# Reshaping an antibody interface against a UPF0102 protein

Our target is the UPF0102 protein C3F13_08145, from Chloroflexota: MKSTRLRTLGKHGESIAAEYLKNKGYTILETNWHSSYGEIDLVASQAGVITFIEVKTRASKSFGPPEVSITPRKLEHMRNSAEYYMAEHPGITNEWRIDAIAIQLQTGNLPPLIEHFENVVS

Our starting binder is an antibody Fv: VH: QVELVQSGAEVKKPGESLKISCKGSGYKVLFYWIGWVRQAPGKGLEWMGIINMITSETRYSPSFQGQVTISADKSISTAYLQWSSLKASDTAMYYCATLNIVDWAYVYWGQGTLVTVSS VL: DIALTQPASVSGSPGQSITISCTGTSSDFGGYDFISWYQQHPGKAPKLMIYDVSERLSGVSNRFSGSKSGNTASLTISGLQAEDEADYYCSSASDSTERTVFGGGTKLTVL

In silico complex, binder last:
């Protein structure tokens, strides 16, 4: 698969995840947010909790349920990014968490499979 | 389970502008890209371009790049096809369809919008 | 930059099998895995029948089958029925440009 196509599929998966969260009552605060520690795919809020979201996208049926684990290094970067974000936005809340969303893009008329894993650090 | 409903037939003169619409039956249409396909009277299907309904990212056929504008309003699950200045050669049936970008299949099709451009 | 060539017309008698070809003009096109087939009756929108070369969309009769060999994809309709009389289009896509192309279409006549 060409690098252009991988980028297109990844962005498509991220956009689906954002719409999924909106339909669950989240407000999307940031998309592809950059800090000195790295990029956060989505930043969202619901019920006073700020959620930092890693989106994992697959475009084939060659494997079972998607792996949702975040590498220890990526997790450290996300924690540092979260702390930086919260420092820049005082007065909203002090509660935050890290979530993962797995998107499996399917073929034909099959809709995407969406799986939301809350609070993957704990 | 996705339905696409297109705006009604149009009769226009050369030089006039036009914007036709393609509305999905709920937010699930946003999980697909939307493609626009032209079919001139008695002719085959011509691919015009595609749009990501959420991000508005587009791809155009070289034949239609700069000739039309494809846009979307995700808040009402609607895609648009737009001309700033119609020509008689734009007379055709225009279809929208959902694109599954994994397999490049156009799964759900609108009923079509007939555009007639004549003096 | 991919062109898809189809015969202008094919015909068959009820109960027979017919095949419609779709030949790509680029030897390096990976789009053979992105082959789709559409049926269009007069005055109607196209209907997706086959995707991914050979996968039938849910609800499509198993009389319709797709295949490919080299640069040529094929749609085969077995047990031909009067209702199969329609125009048939193949399509593919360019991985690098992310653009679709349709074949010129084939009119199927059931005699």
């Amino acid at each position: 698969m060409k690098s252009t196509r991988l980028r297109t599929l990844g962005k498509h998966g991220e956009s689906i995840a954002a719409e999924y969260l909106k339909n669950k009552g989240y407000t999307i605060l940031e998309t592809n947010w950059h800090s000195s520690y790295g990029e956060i795919d989505l930043v969202a809020s619901q019920a006073g909790v700020i959620t930092f979201i890693e989106v994992k996208t697959r475009a084939s049926k060659s494997f079972g349920p998607p792996e949702v684990s975040i590498t220890p290094r990526k997790l450290e970067h996300m924690r540092n990014s979260a702390e930086y974000y919260m420092a820049e936005h005082p007065g909203i809340t002090n509660e935050w968490r890290i979530d993962a969303i797995a998107i499996q893009l399917q073929t034909g008329n099959l809709p995407p499979l969406i799986e939301h894993f809350e609070n993957v650090v704990s | 389970q996705v339905e696409l409903v297109q705006s009604g037939a149009e009769v226009k003169k050369p030089g006039e502008s036009l914007k036709i619409s393609c509305k999905g039956s709920g937010y699930k249409v946003l999980f697909y890209w939307i493609g626009w396909v032209r079919q001139a009277p008695g002719k085959g299907l011509e691919w015009m371009g595609i749009i990501n309904m959420i991000t508005s990212e587009t791809r155009y056929s070289p034949s239609f790049q700069g000739q039309v504008t494809i846009s979307a309003d995700k808040s009402i699950s609607t895609a648009y096809l737009q001309w700033s200045s119609l020509k008689a050669s734009d007379t055709a049936m225009y279809y929208c369809a959902t694109l599954n970008i994994v397999d490049w299949a156009y799964v759900y099709w609108g009923q079509g919008t007939l555009v007639t451009v004549s003096s | 930059d991919i062109a898809l060539t189809q015969p202008a017309s094919v015909s068959g008698s009820p109960g027979q099998s017919i095949t419609i070809s779709c030949t790509g003009t680029s030897s390096d096109f990976g789009g053979y895995d992105f082959i789709s087939w559409y049926q269009q009756h007069p005055g109607k929108a196209p209907k997706l029948m086959i995707y991914d070369v050979s996968e039938r969309l849910s609800g499509v009769s198993n009389r319709f089958s797709g295949s490919k060999s080299g640069n040529t994809a094929s749609l085969t309709i077995s047990g031909l029925q009067a209702e199969d009389e329609a125009d048939y289009y193949c399509s593919s896509a360019s991985d690098s440009t992310e653009r679709t192309v349709f074949g010129g279409g084939t009119k199927l006549t059931v005699l």

Let's look at the site. The target offers a helical stretch from Thr4 to Asn23 and, beside it, a loop from Gln106 to Pro112, with strand residues Ala59, Leu105 and Ile114 nearby. Heavy CDR1 and CDR2 lie along the helix, heavy CDR3 reaches between helix and loop, and the light chain meets both the loop and the start of the helix.

Binder residues are called heavy or light, and numbering is sequential along each chain. Every structure and binding effect here is computed rather than measured. Each round starts from the best design so far, which we call the reference.

## 1. Heavy Ile54 to Thr and heavy Trp104 to Leu

Here's what these substitutions do: they sharply lower predicted affinity, so the reference stays. Heavy Ile54, in CDR2, rests against target Ser15 and Glu19, whereas threonine meets target Lys11. In CDR3, heavy Leu104 leans on target Arg5, which tryptophan only grazes.

The whole pose shifts. Heavy Val29 and Tyr32 find new contacts, but heavy Tyr27 and Leu30 lose theirs, and heavy Phe31 loses its backbone hydrogen bond to target His12. A smaller, polar residue may support the helix poorly, though either substitution could be responsible.

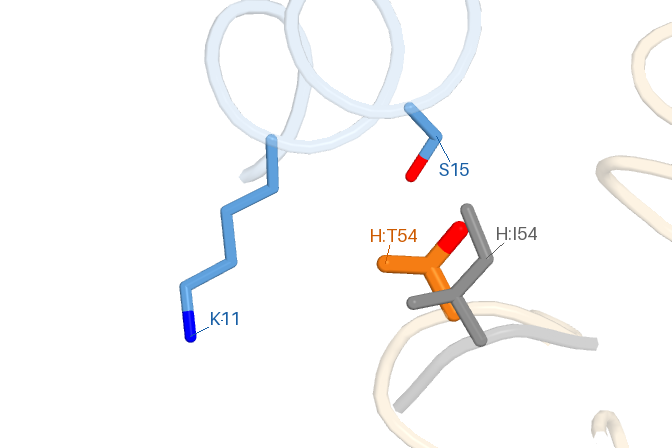
Heavy Ile54 to Thr near target Lys11 and Ser15, with the old binder laid onto the new pose, the old side chain gray, the new one orange and the target blue. In every panel, a dashed line is a polar contact in that particular model; only those that persist from model to model count as bonds in the text.

## 2. Heavy Val102 to Gln and light Ser58 to His

On this prediction, the pair would make binding far weaker, and it is dropped. Heavy Val102, in CDR3, nestles against target Ala59, Leu105 and Thr107, with a backbone hydrogen bond to target Arg5. Light Ser58, in CDR2, just brushes target Asn109.

The variant has no reliable pose, so we cannot inspect its contacts. Plausibly, a long, polar glutamine suits that largely nonpolar spot badly, but the histidine may contribute.

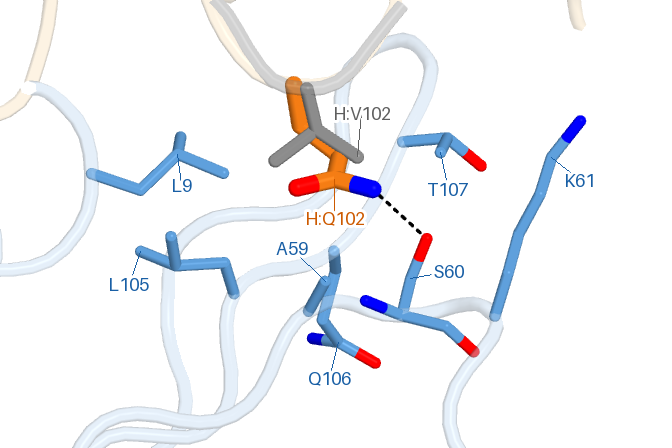
Heavy Val102 to Gln among target Leu9, Ala59, Leu105 and Thr107.

## 3. Heavy Val102 to Ile and light Glu98 to Ser

This variant looks like a far worse binder than the reference in the prediction, and again cannot be placed with confidence. Isoleucine keeps valine's hydrophobic character but adds bulk, so space may be tight. Meanwhile, light Glu98, in CDR3, lies against target Thr4 and hydrogen bonds to target Thr8, which a short serine might not reach. We cannot separate these explanations, and neither substitution is kept.

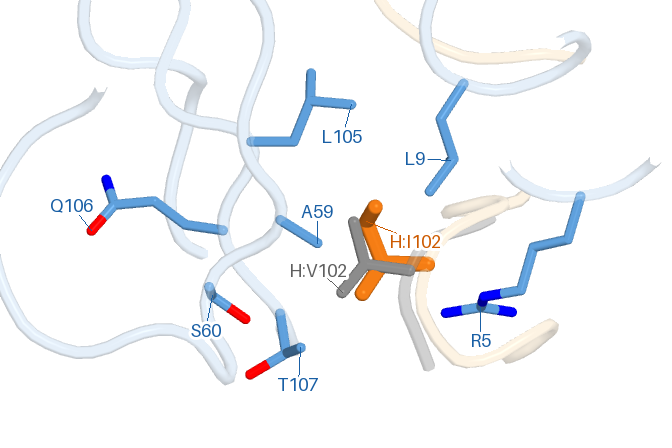
Heavy Val102 to Ile among target Arg5, Ala59, Leu105 and Thr107.

## 4. Heavy Ile54 to Leu and light Thr100 to Ile

Here's what this pair does: it leaves predicted affinity about unchanged, and the reference stands. Heavy Leu54 keeps isoleucine's contacts with target Ser15 and Glu19 and adds target Ile16. Light position 100, in CDR3, has no steady contact before or after. Unlike threonine, leucine preserves size and hydrophobicity, which may be why it is tolerated.

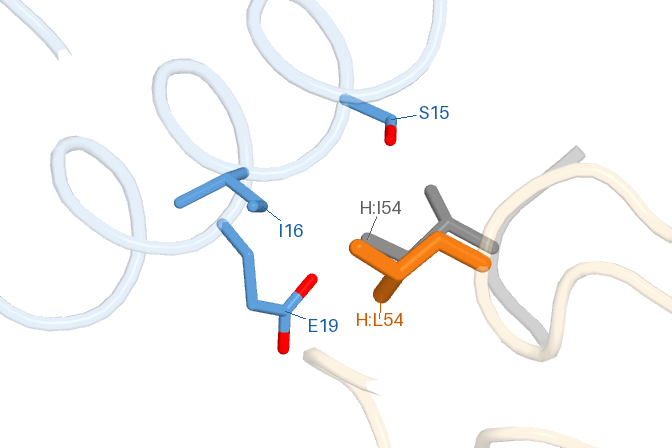
Heavy Ile54 to Leu beside target Ser15, Ile16 and Glu19.

## 5. Heavy Phe31 to Ser

On this prediction, serine would make binding little different, so phenylalanine stays. In CDR1, the ring of heavy Phe31 spans target Ile16, Pro112 and Ile114. Serine retains only the proline contact and the backbone hydrogen bond to target His12. Elsewhere, heavy Tyr27 leaves target Asn23, and heavy Val107 meets target Gly108. Perhaps the backbone bond, which needs no ring, does much of the work here.

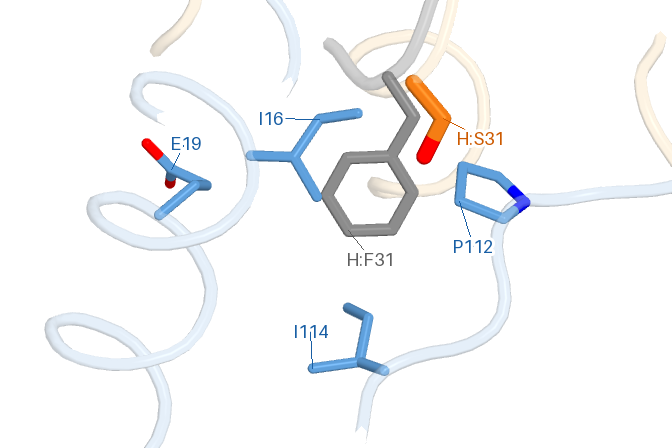
Heavy Phe31 to Ser near target Ile16, Glu19, Pro112 and Ile114.

## 6. Heavy Phe31 to Tyr

The tyrosine variant looks like a better binder in the prediction, and becomes the reference. Heavy Tyr31 has the same partners as phenylalanine: target His12 through the backbone bond, and target Ile16, Pro112 and Ile114 through packing. Tyrosine adds a hydroxyl, but no new hydrogen bond appears, so the contacts don't explain the gain.

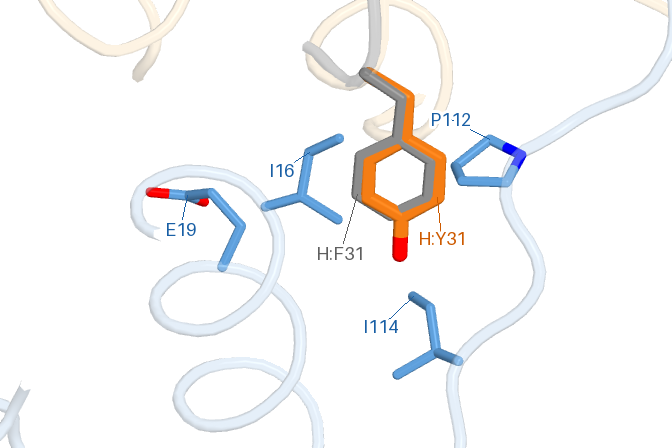
Heavy Phe31 to Tyr near target Ile16, Glu19, Pro112 and Ile114.

## 7. Heavy Tyr32 to Phe

Here's what removing this hydroxyl does: it keeps predicted affinity about level, and the reference holds. Heavy Tyr32, in CDR1, skims target His12 and the loop from Asn109 to Pro111. Phenylalanine does likewise and also brushes target Gly108, while packing elsewhere shows both gains and losses. The hydroxyl seems dispensable.

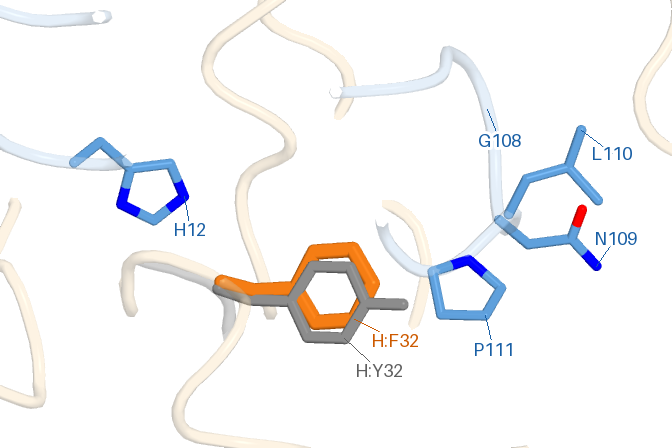
Heavy Tyr32 to Phe beside target His12 and Gly108 through Pro111.

## 8. Heavy Met53 to Pro and light Ser96 to Asp

On this prediction, these substitutions would make binding stronger, and both enter the reference. Light Ser96, in CDR3, hardly reaches target Thr4, whereas aspartate settles against target Lys2, an opposite charge. Heavy position 53, in CDR2, makes no steady contact either way, though proline could stiffen its loop. Heavy Trp33 also gains packing against target His12, and light Glu98 against target Thr4. Charge, loop shape or both could explain the gain.

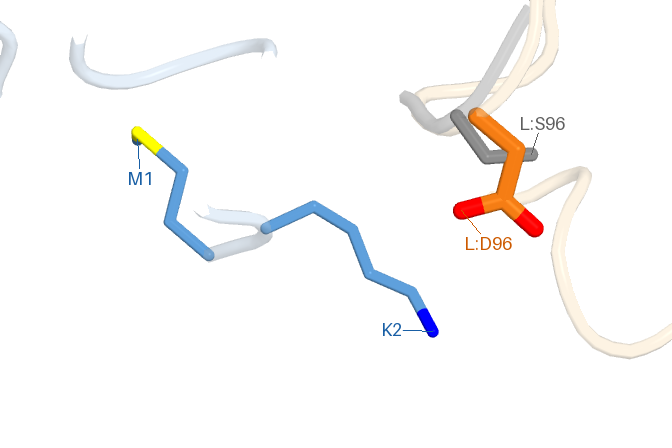
Light Ser96 to Asp near target Met1 and Lys2.

## 9. Light Asp33 to Ser and light Asp96 to Ser

As modelled, this variant looks neither better nor worse than the reference, so both aspartates stay. Light position 33, in CDR1, has no lasting contact in either form. Restoring light Ser96 gives up target Lys2 at no apparent cost. That hints that heavy Pro53 matters in the previous round, although the second substitution here could mask a loss.

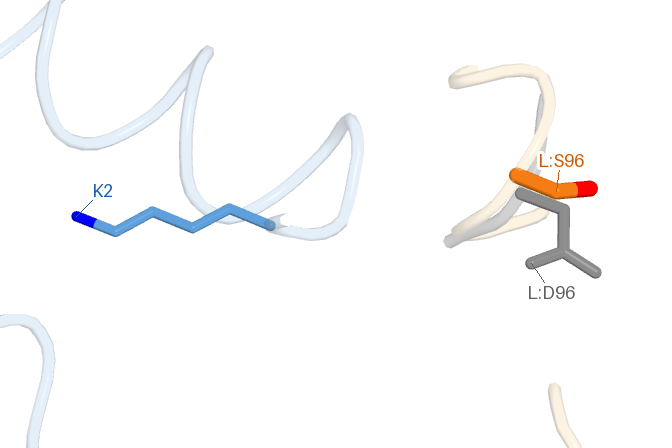
Light Asp96 to Ser near target Lys2.

## 10. Heavy Ile54 to Leu and light Phe29 to Ile

Here's what these two do: they leave computed affinity much the same, and neither is kept. Heavy Leu54 touches target Ser15 and Glu19 just as isoleucine does, and heavy Tyr31 now reaches that glutamate too. Light position 29, in CDR1, has no steady partner either way. Similar chemistry against the same surface fits the similar result.

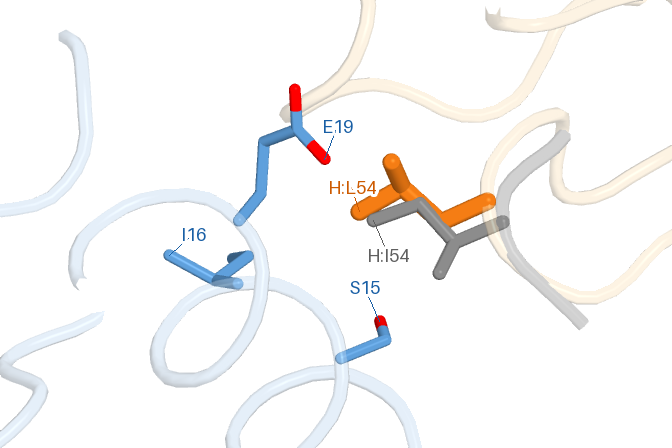
Heavy Ile54 to Leu beside target Ser15, Ile16 and Glu19.

## 11. Heavy Tyr32 to Phe and heavy Ile54 to Leu

On this prediction, the combination would make binding stronger, and it becomes the reference. Heavy Phe32 sits against target Pro111, which tyrosine only skims, and heavy Leu54 adds target Ile16 to Ser15 and Glu19. Heavy Lys28 also reaches target Pro111, while heavy Tyr31 takes over from heavy Leu30 against target Glu19.

Recall that each substitution has appeared without a gain, though in different company. Together, they may let heavy CDR1 and CDR2 settle against loop and helix at once.

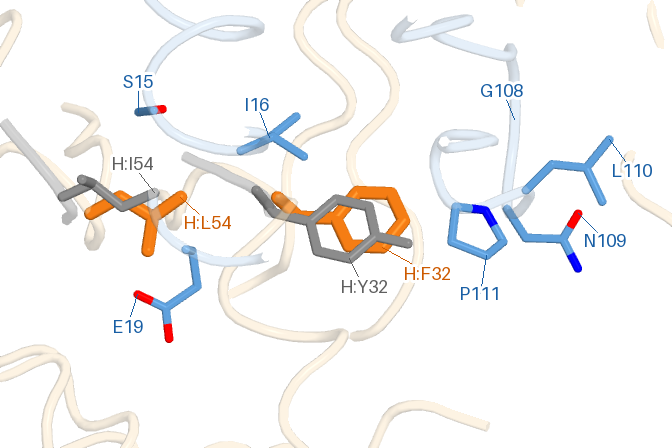
Heavy Ile54 to Leu and heavy Tyr32 to Phe with target Ser15, Ile16, Glu19 and Gly108 through Pro111.

## 12. Light Asp52 to Phe

The phenylalanine variant looks about equal to the reference in predicted binding, so aspartate stays. Light Asp52, in CDR2, forms a salt bridge with target Lys61. The ring instead lies against that lysine and target Thr107. Lysine has a hydrocarbon stem as well as a charge, so packing may compensate for the lost bridge.

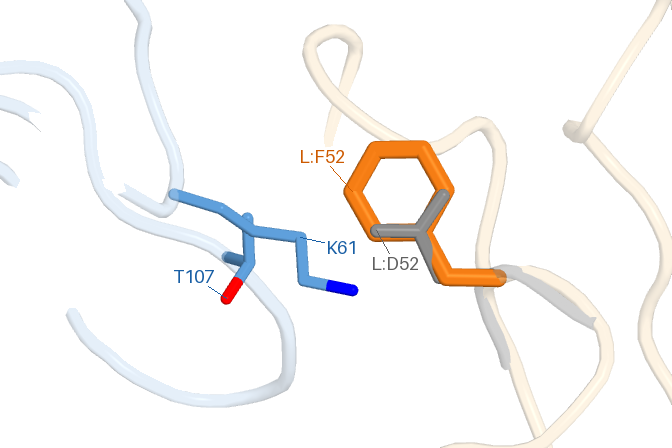
Light Asp52 to Phe beside target Lys61 and Thr107.

## 13. Heavy Tyr31 to Phe

Here's what this reversal does: it keeps predicted affinity about unchanged, and tyrosine remains. Both residues touch target Ile16, Glu19, Pro112 and Ile114 and keep the backbone bond to target His12. Tyrosine's advantage in round 6 apparently depends on the surrounding design.

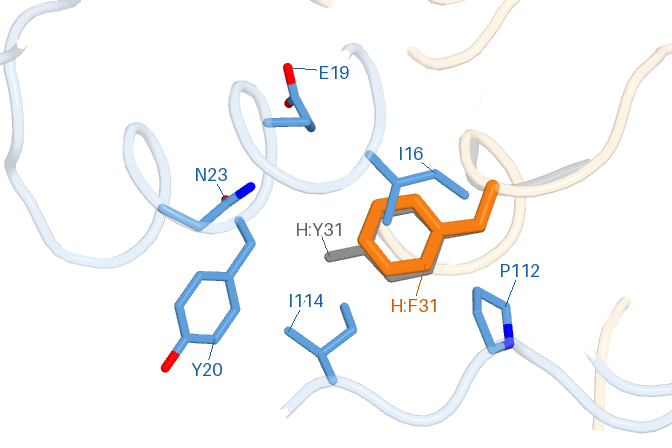
Heavy Tyr31 to Phe among target Ile16, Glu19, Pro112 and Ile114.

## 14. Heavy Tyr31 to Ser and heavy Asp103 to Gln

On this prediction, the pair would make binding weaker, and it is set aside. Heavy Ser31 keeps target His12, Ile16 and Pro112 but loses Glu19 and Ile114. In CDR3, heavy Gln103 still touches target Thr107 but lacks aspartate's hydrogen bond to the backbone of target Gly108. Since serine is tolerated in round 5, that bond is a reasonable suspect, but the reference has changed and neither substitution is isolated here.

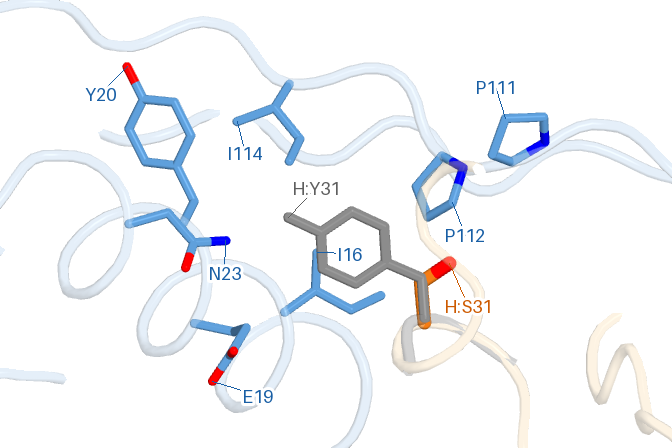
Heavy Tyr31 to Ser among target Ile16, Glu19, Pro112 and Ile114.

## What this target wants

The best design is the one from round 11: VH: QVELVQSGAEVKKPGESLKISCKGSGYKVLYFWIGWVRQAPGKGLEWMGIINPLTSETRYSPSFQGQVTISADKSISTAYLQWSSLKASDTAMYYCATLNIVDWAYVYWGQGTLVTVSS VL: DIALTQPASVSGSPGQSITISCTGTSSDFGGYDFISWYQQHPGKAPKLMIYDVSERLSGVSNRFSGSKSGNTASLTISGLQAEDEADYYCSSASDDTERTVFGGGTKLTVL

It carries heavy Tyr31, Phe32, Pro53 and Leu54, plus light Asp96. It is predicted to bind far better than the start, with a confidently modelled interface.

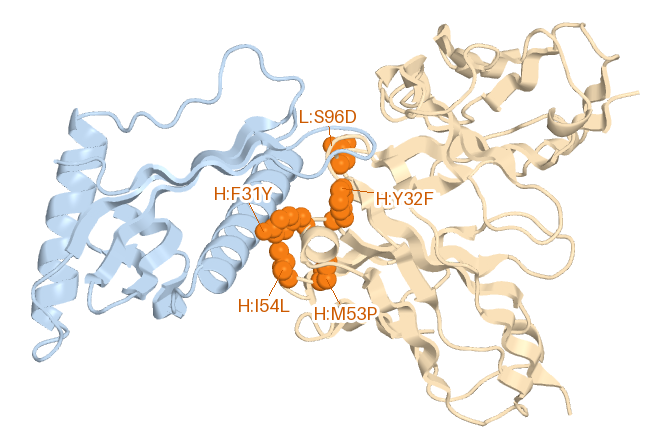
The whole final complex, with the target pale blue, the binder pale orange and side chains that differ from the start as orange spheres.

Along the helix and loop, the predictions favor hydrophobic packing. Heavy Trp33 covers target Thr8 and His12, tyrosine or phenylalanine at heavy 31 spans target Ile16 and Pro112, and heavy Phe32 and Leu54 work as a pair. Heavy Pro53 may help indirectly.

In heavy CDR3, they favor compact Val102 against target Ala59 and Leu105, with the short polar side chains of heavy Asn100 and Asp103 bonding to the target loop's backbone. Around the edge, acids meet bases: heavy Glu57 with target Lys11, and light Asp95 and Glu98 with target Arg5. The acids at light 52 and 96 appear replaceable.

Finally, the predictions suggest avoiding threonine at heavy 54, larger residues at heavy 102, and losing the hydrogen bonds of heavy Asp103 or light Glu98. Each warning comes from paired substitutions, so each remains an inference.